# Substitutions in a Helical Minibinder Against a CoA Pyrophosphatase

The target was a CoA pyrophosphatase, or possibly one domain of it, from an unclassified member of Candidatus Bathyarchaeota.

Target sequence: MRNHKINELVRALKSFSTEQEANAAVAILLKPDNRDLDVLFVKRAENPRDPWSGQIALPGGKSSPKDRSLKDTVFREVLEETGINLLERCRFLGVTPALRSRLHPEIRILPFIFLLQHEPIIRLNINELERYYWIPIKDLIINERVTRLKPGIRPAFIIGDIKIWGLTYRILKAFFNALGVSRRRNRVSSI

The site centered on a target strand that included Cys90, Arg91, Phe92 and Leu93. Around it lay an N-terminal helix, several loops, and an aromatic patch where Phe92 joined Phe75, Phe112 and Phe114. The 63-residue minibinder faced this surface with two helices.

Starting design: MTEKEKIKKEIAKAFEAFEVIFTKLEDEYLKHEKKASKEFKKAFKKLQRTFNLAHFAYLDLKK

Folding the sequences together gives this model.
């Protein structure tokens, strides 16, 4: 385990509180892979009632009345969607600032960051999700660009046919900014 | 700075120091996990879960 990397991640996130005003939670799930960290993404199933239908997203969802806090929301949603039990064999690293959805401004999302300490067995909820991807942080950073997408010209992470834009892009960008990483390759290795 | 704020700052400093030590312990455990007994693995999993919960509480000290 890379002790100094964990300490650096936690230190970068230590200024953010879980008591931010939010009603939804997502998880940035980090998995060590060789010399990098991979992030888990899910592709939302096509659903006419879903405002983010078919988009690449982070696991998570809206709070439920039975959740005691957004911590419970993220644990429940990740387990339901992916089968990953965040109560076991992972390290909680912190949160980043809550972000408001531009499409649905009443939804304010608190991102939680976890480091997984074993290869998870993913049992995807195919009623809600089409597929999943593990994407190295380095690949996200070097593939950031402005491009034409359905809602117009937007910043995005583009890796082959994978397009990460909108709210998910903004969440990841805030996370990378908190870590002090950049688009330049020479900055990526400092993580 | 109020006395309450000073106490919260001191507790947060202590947690941060403990976090460094816990991270070292965690790293050593994971290097040798395959050699650990079933009993020790169960105990460590409980410790790690409790530390994560403490970390959530530590973030609330900063409000």
């Amino acid at each position: 385990m890379r002790n100094h990397k964990i300490n650096e991640l936690v230190r970068a996130l230590k200024s953010f509180s879980t008591e931010q005003e939010a009603n939804a939670a997502v998880a940035i799930l980090l998995k060590p892979d060789n010399r990098d960290l991979d992030v888990l993404f899910v592709k939302r199933a096509e659903n006419p009632r879903d405002p983010w239908s078919g988009q690449i997203a982070l696991p998570g969802g809206k709070s439920s009345p039975k959740d005691r806090s957004l911590k419970d929301t993220v644990f429940r949603e990740v387990l339901e969607e992916t089968g990953i039990n965040l109560l076991e064999r992972c390290r909680f690293l912190g949160v980043t600032p809550a972000l408001r959805s531009r499409l649905h401004p009443e939804i304010r999302i608190l991102p939680f960051i976890f480091l997984l300490q074993h290869e998870p067995i993913i049992r995807l909820n195919i009623n809600e999700l089409e597929r999943y991807y593990w994407i190295p942080i380095k690949d996200l950073i070097i593939n950031e660009r402005v491009t034409r997408l359905k809602p117009g010209i937007r910043p995005a992470f583009i890796i082959g046919d994978i397009k990460i834009w909108g709210l998910t892009y903004r969440i990841l960008k805030a996370f990378f900014n908190a870590l002090g990483v950049s688009r330049r390759r020479n900055r990526v290795s400092s993580i | 700075m109020t006395e309450k704020e000073k106490i919260k700052k001191e507790i947060a400093k202590a947690f941060e120091a403990f976090e460094v030590i816990f991270t070292k312990l965690e790293d050593e455990y994971l290097k040798h996990e395959k050699k650990a007994s079933k009993e020790f693995k169960k105990a460590f999993k409980k410790l790690q879960r409790t530390f994560n919960l403490a970390h959530f509480a530590y973030l609330d000290l900063k409000k």

Every structure and outcome here reflects a prediction model's reading of the interface, not a laboratory measurement. In each round, a script made one substitution in the incumbent, the best design so far, and the variant was compared with it.

## Round 1: Phenylalanine 51 to threonine

Changing phenylalanine 51 to threonine was disfavored by the calculation. Phe51, on the binder's second helix, had rested against target Arg91, and the variant could not be placed reliably. Threonine was probably too short to cover the arginine as an aromatic ring could. The starting design remained the incumbent.

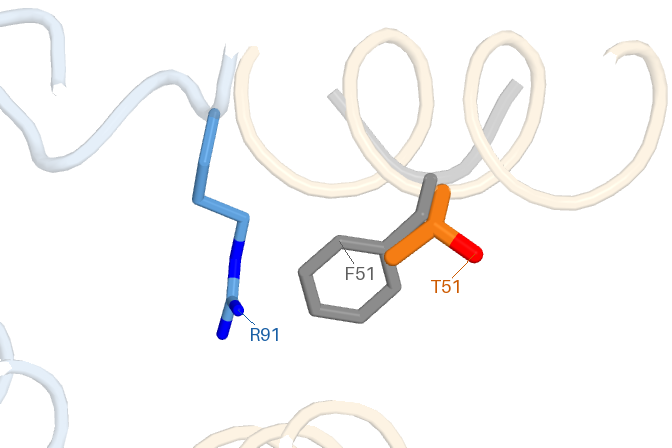
Phenylalanine 51 to threonine beside target Arg91, with the old side chain in gray, the new one in orange and the target in blue. Only one of the repeated predictions is pictured each time, with dashes for its possible hydrogen bonds; some don't hold up in repeat predictions, and the text doesn't count them.

## Round 2: Threonine 23 to asparagine

The calculation disfavored threonine 23 to asparagine. On the binder's first helix, Thr23 had touched target Asn3 and Ile6 and hydrogen-bonded to Arg91. The variant had no dependable pose. Asparagine can also hydrogen-bond, but it lacks the methyl group that may have suited Ile6.

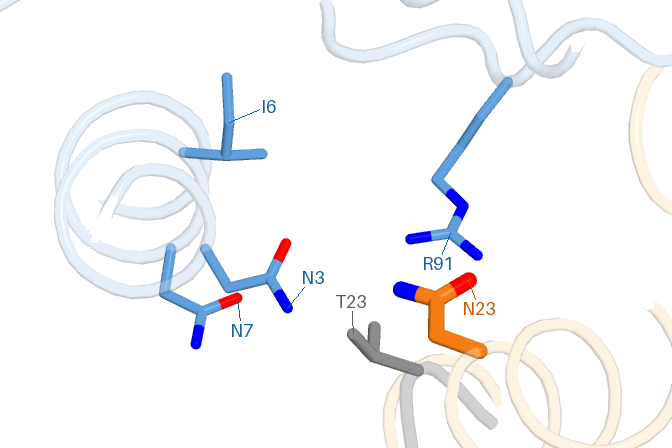
Threonine 23 to asparagine, with target Asn3, Ile6, Asn7 and Arg91.

## Round 3: Threonine 23 to arginine

Threonine 23 to arginine was disfavored, and the binder's placement became uncertain. A long, positive side chain had replaced a compact hydrogen-bond partner of target Arg91, inviting crowding and repulsion. Both substitutions here suggested a snug space suited to threonine.

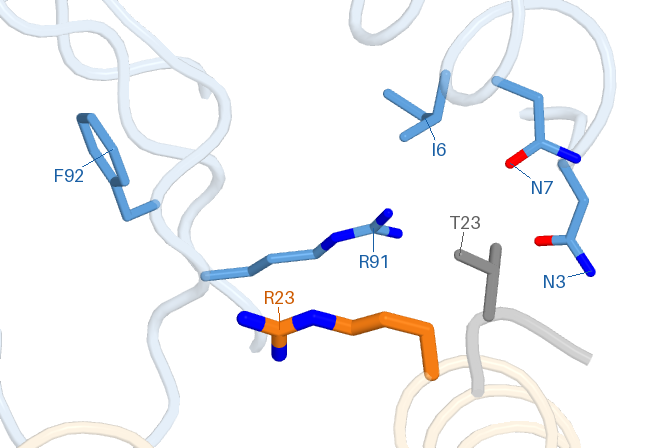
Threonine 23 to arginine, with target Asn3, Ile6, Asn7, Arg91 and Phe92.

## Round 4: Phenylalanine 56 to proline

Phenylalanine 56 to proline was strongly disfavored by the calculation. From the second helix, Phe56 had nestled among target Lys71, Phe75, Phe92, Phe112 and Phe114. No clear arrangement emerged with proline, which probably left this patch uncovered and, lacking a backbone amide hydrogen, disturbed the helix.

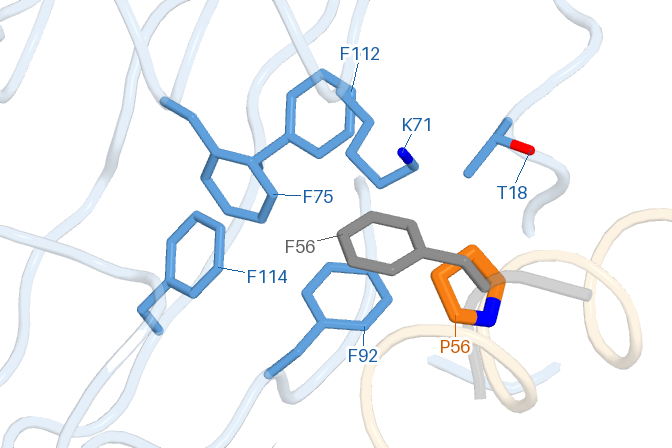
Phenylalanine 56 to proline, overlaid on the earlier pose, with target Lys71, Phe75, Phe92, Phe112 and Phe114.

## Round 5: Glutamate 19 to tryptophan

The calculation disfavored glutamate 19 to tryptophan. Glu19, on the first helix, had formed a salt bridge with target Arg91 and leaned on Val10. The variant's contacts were unresolved, but added hydrophobic bulk apparently could not replace the charge pair.

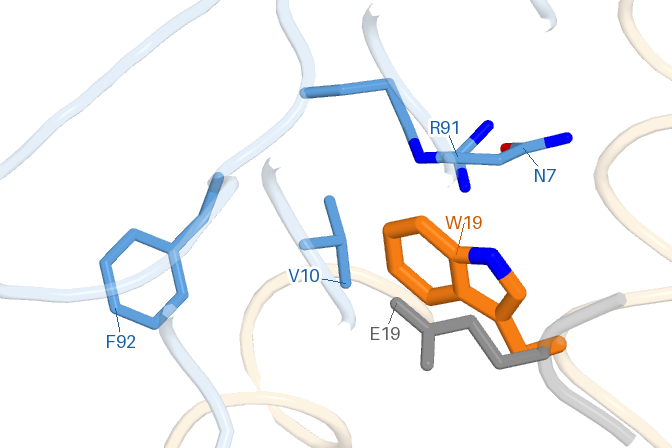
Glutamate 19 to tryptophan, with target Asn7, Val10, Arg91 and Phe92.

## Round 6: Glutamate 26 to glutamine

Glutamate 26 to glutamine was strongly disfavored. Farther along the first helix, Glu26 had made a salt bridge to target Arg91 and a hydrogen bond to Gln117. The variant found no convincing position. Since glutamine keeps nearly the same shape, the missing negative charge was the likely cause.

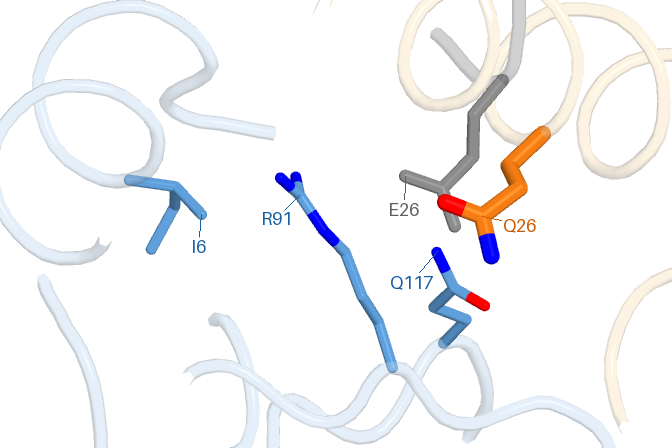
Glutamate 26 to glutamine, with target Ile6, Arg91 and Gln117.

## Round 7: Phenylalanine 56 to tryptophan

The calculation strongly disfavored phenylalanine 56 to tryptophan and gave no trustworthy model of the complex. Tryptophan is still aromatic, but its larger ring system may not have fitted among the target's phenylalanines. Together with proline, it suggested that this position depended on shape as well as hydrophobicity.

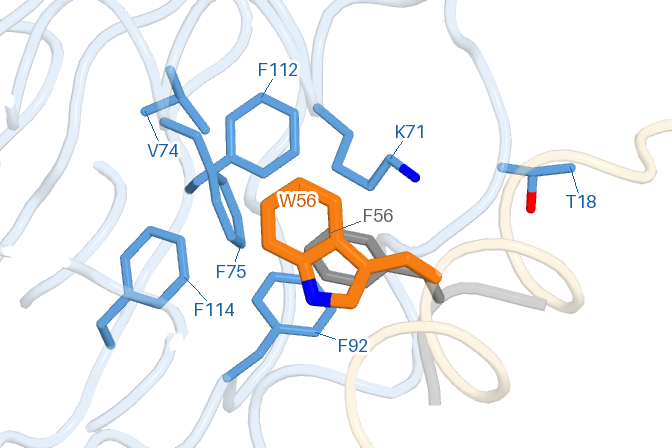
Phenylalanine 56 to tryptophan, with target Lys71, Val74, Phe75, Phe92, Phe112 and Phe114.

## Round 8: Glutamine 48 to leucine

Glutamine 48 to leucine was favored by the calculation, and the variant became the incumbent. On the second helix, Gln48 had hydrogen-bonded to target Gln117, whereas Leu48 lay against Arg89, Cys90 and Arg91. Arginine's hydrocarbon stem offers nonpolar surface, and covering this stretch plausibly outweighed the hydrogen bond.

Elsewhere, binder Glu26 gained a salt bridge to target Arg2, which binder Leu30 also touched. Binder Lys45, Asn52 and Lys62 lost contacts with target Arg89, Arg91 and Lys14, respectively.

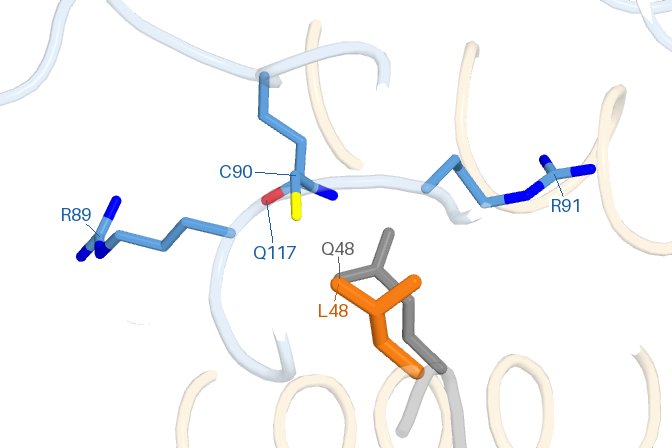
Glutamine 48 to leucine, with target Arg89, Cys90, Arg91 and Gln117.

## Round 9: Aspartate 60 to asparagine

Aspartate 60 to asparagine was strongly disfavored against the Leu48 incumbent. Late in the second helix, Asp60 had hydrogen-bonded to target Thr18 while touching the similarly charged target Glu19. Neutralizing it might have eased repulsion, yet the variant had no well-defined pose. The contacts did not explain this result.

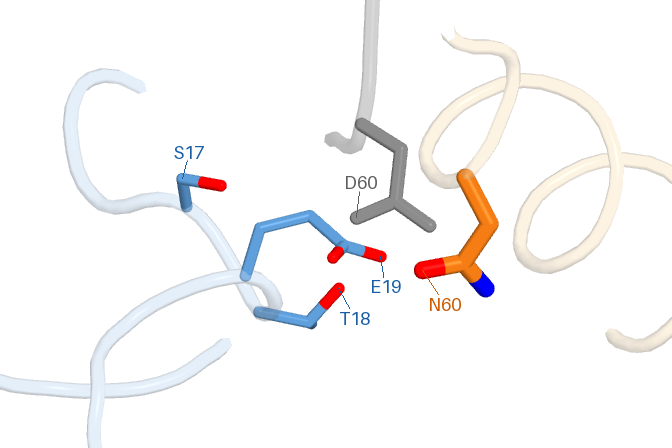
Aspartate 60 to asparagine, overlaid on the earlier pose, with target Ser17, Thr18 and Glu19.

## Round 10: Lysine 45 to glycine

The calculation strongly favored lysine 45 to glycine, which joined Leu48 in the incumbent. Lys45, on the second helix, had only grazed target Glu88, and Gly45 made no consistent contact. Binder Glu26 lost its packing against target Arg91, though not its salt bridge, and binder Arg49 eased away from target Leu87.

These changes did not account for the gain. Removing a long, positive side chain near the loop carrying target Arg89 may have let the helix settle more comfortably.

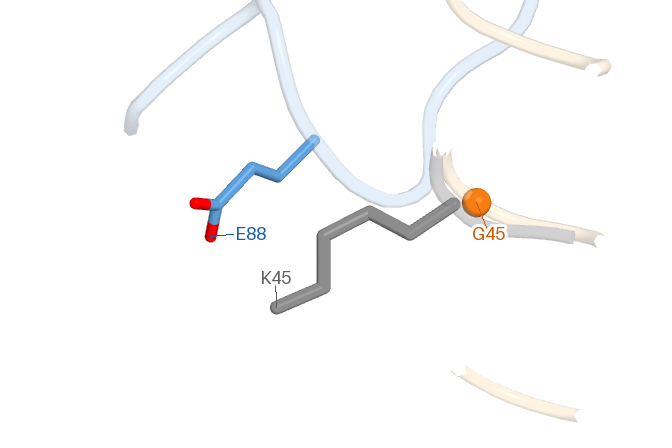
Lysine 45 to glycine, with target Glu88.

## Round 11: Histidine 55 to leucine

Histidine 55 to leucine was strongly disfavored. From the second helix, His55 had contacted target Val10, Phe92 and Leu93 and hydrogen-bonded to the Phe92 backbone. The variant's position was left in doubt, perhaps because leucine could not satisfy that polar backbone group.

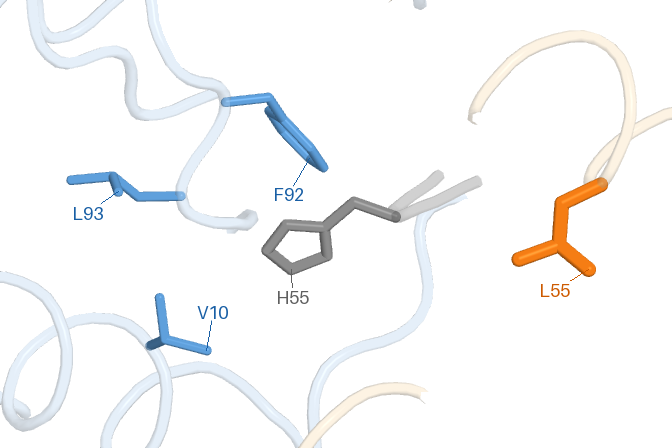
Histidine 55 to leucine, overlaid on the earlier pose, with target Val10, Phe92 and Leu93.

## Round 12: Leucine 48 to glutamine

Returning leucine 48 to glutamine was strongly disfavored by the calculation. The hydrogen bond to target Gln117 reappeared in place of the packing along Arg89, Cys90 and Arg91, and binder Leu53 gained contact with target Lys71. Leucine was thus preferred with either lysine or glycine at position 45, supporting the case for nonpolar packing here.

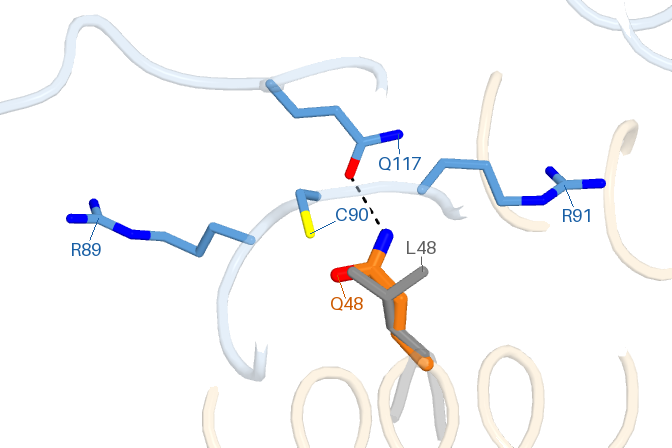
Leucine 48 to glutamine, with target Arg89, Cys90, Arg91 and Gln117.

## Round 13: Arginine 49 to leucine

The calculation strongly disfavored arginine 49 to leucine. On the second helix, Arg49 had merely brushed target Leu87 and Glu88. Leu49 settled against Leu87, and binder Glu26 regained packing with target Arg91. However, binder Thr23 and His55 lost contact with target Asn3 and Val10, respectively, and binder Glu33 lost a hydrogen bond to target His118. The local gain may have shifted the binder at the expense of distant contacts.

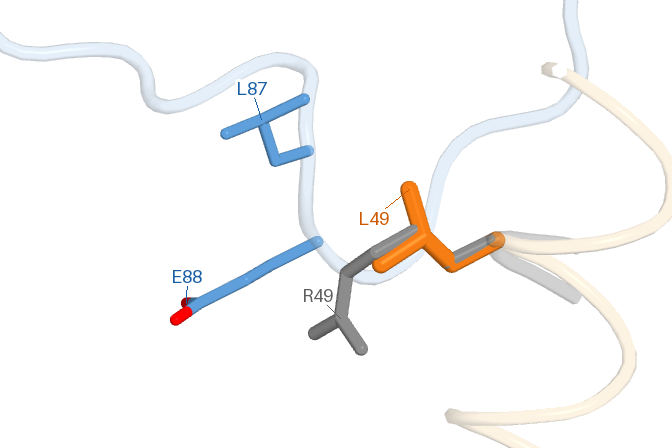
Arginine 49 to leucine, with target Leu87 and Glu88.

## Round 14: Phenylalanine 22 to serine

Phenylalanine 22 to serine was strongly disfavored. Phe22, on the first helix, had flanked target Arg91, and no reliable pose survived its replacement. As at position 51, a small polar side chain probably left the arginine poorly covered.

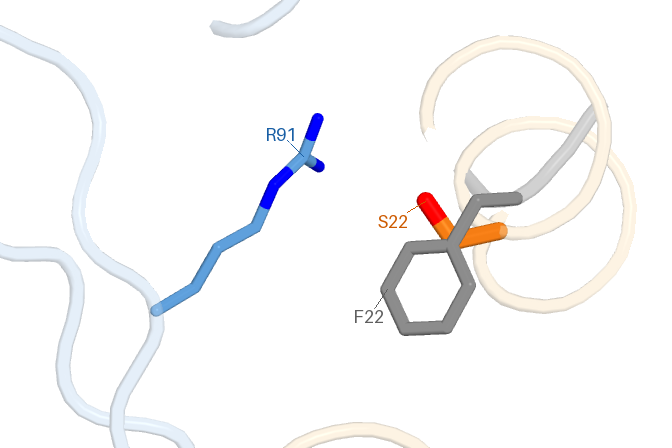
Phenylalanine 22 to serine, with target Arg91.

## Round 15: Glutamate 19 to asparagine

Glutamate 19 to asparagine was disfavored by the calculation. Binder Asn19 still touched target Val10 but exchanged the Arg91 salt bridge for hydrogen bonds to Asn7 and Arg91. Binder Thr23 also gained a hydrogen bond to Asn7. As with tryptophan, a neutral side chain seemed unable to stand in for the acid.

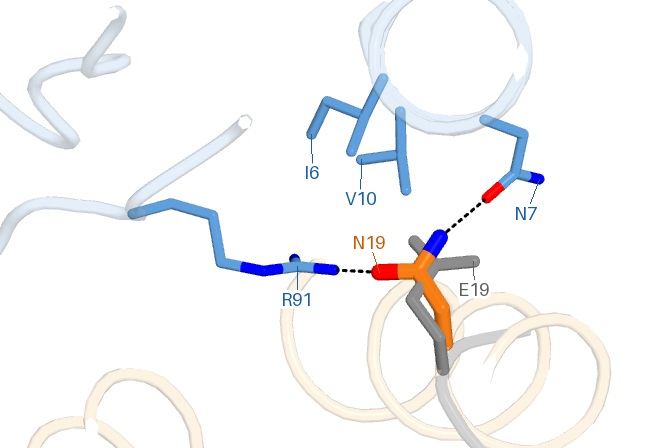
Glutamate 19 to asparagine, with target Ile6, Asn7, Val10 and Arg91.

## The final design

The best design combined glutamine 48 to leucine with lysine 45 to glycine, and the calculation strongly favored it over the start.

Final design: MTEKEKIKKEIAKAFEAFEVIFTKLEDEYLKHEKKASKEFKKAFGKLLRTFNLAHFAYLDLKK

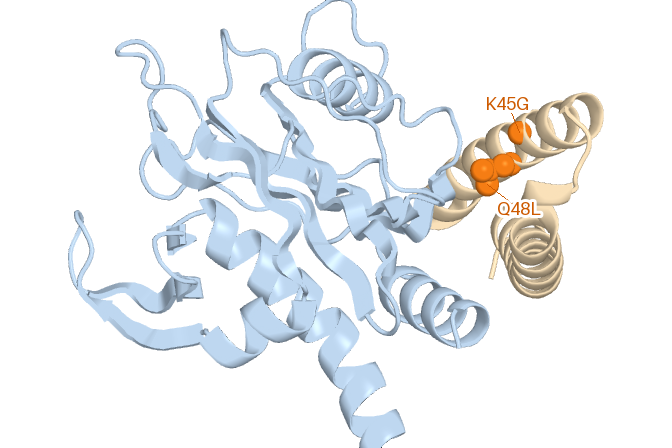
The final complex, with the target in pale blue, the binder in pale orange and the substituted positions as orange spheres.

## What this target wanted

The predictions favored surrounding target Arg91 with glutamates at binder positions 19 and 26, phenylalanines at 22 and 51, a compact threonine at 23 and a nonpolar leucine at 48. They also favored histidine at 55 for the target's Phe92 backbone, phenylalanine at 56 for the aromatic patch, and aspartate at 60 beside target Thr18. At the rim, glycine was preferred to lysine at 45 and arginine to leucine at 49, for less certain reasons.

The changes to avoid, by these predictions, were neutralizing the acids at 19, 26 or 60, shrinking the rings at 22 or 51, enlarging Thr23, making position 48 polar, removing the hydrogen-bonding group at 55, and placing proline or tryptophan at 56.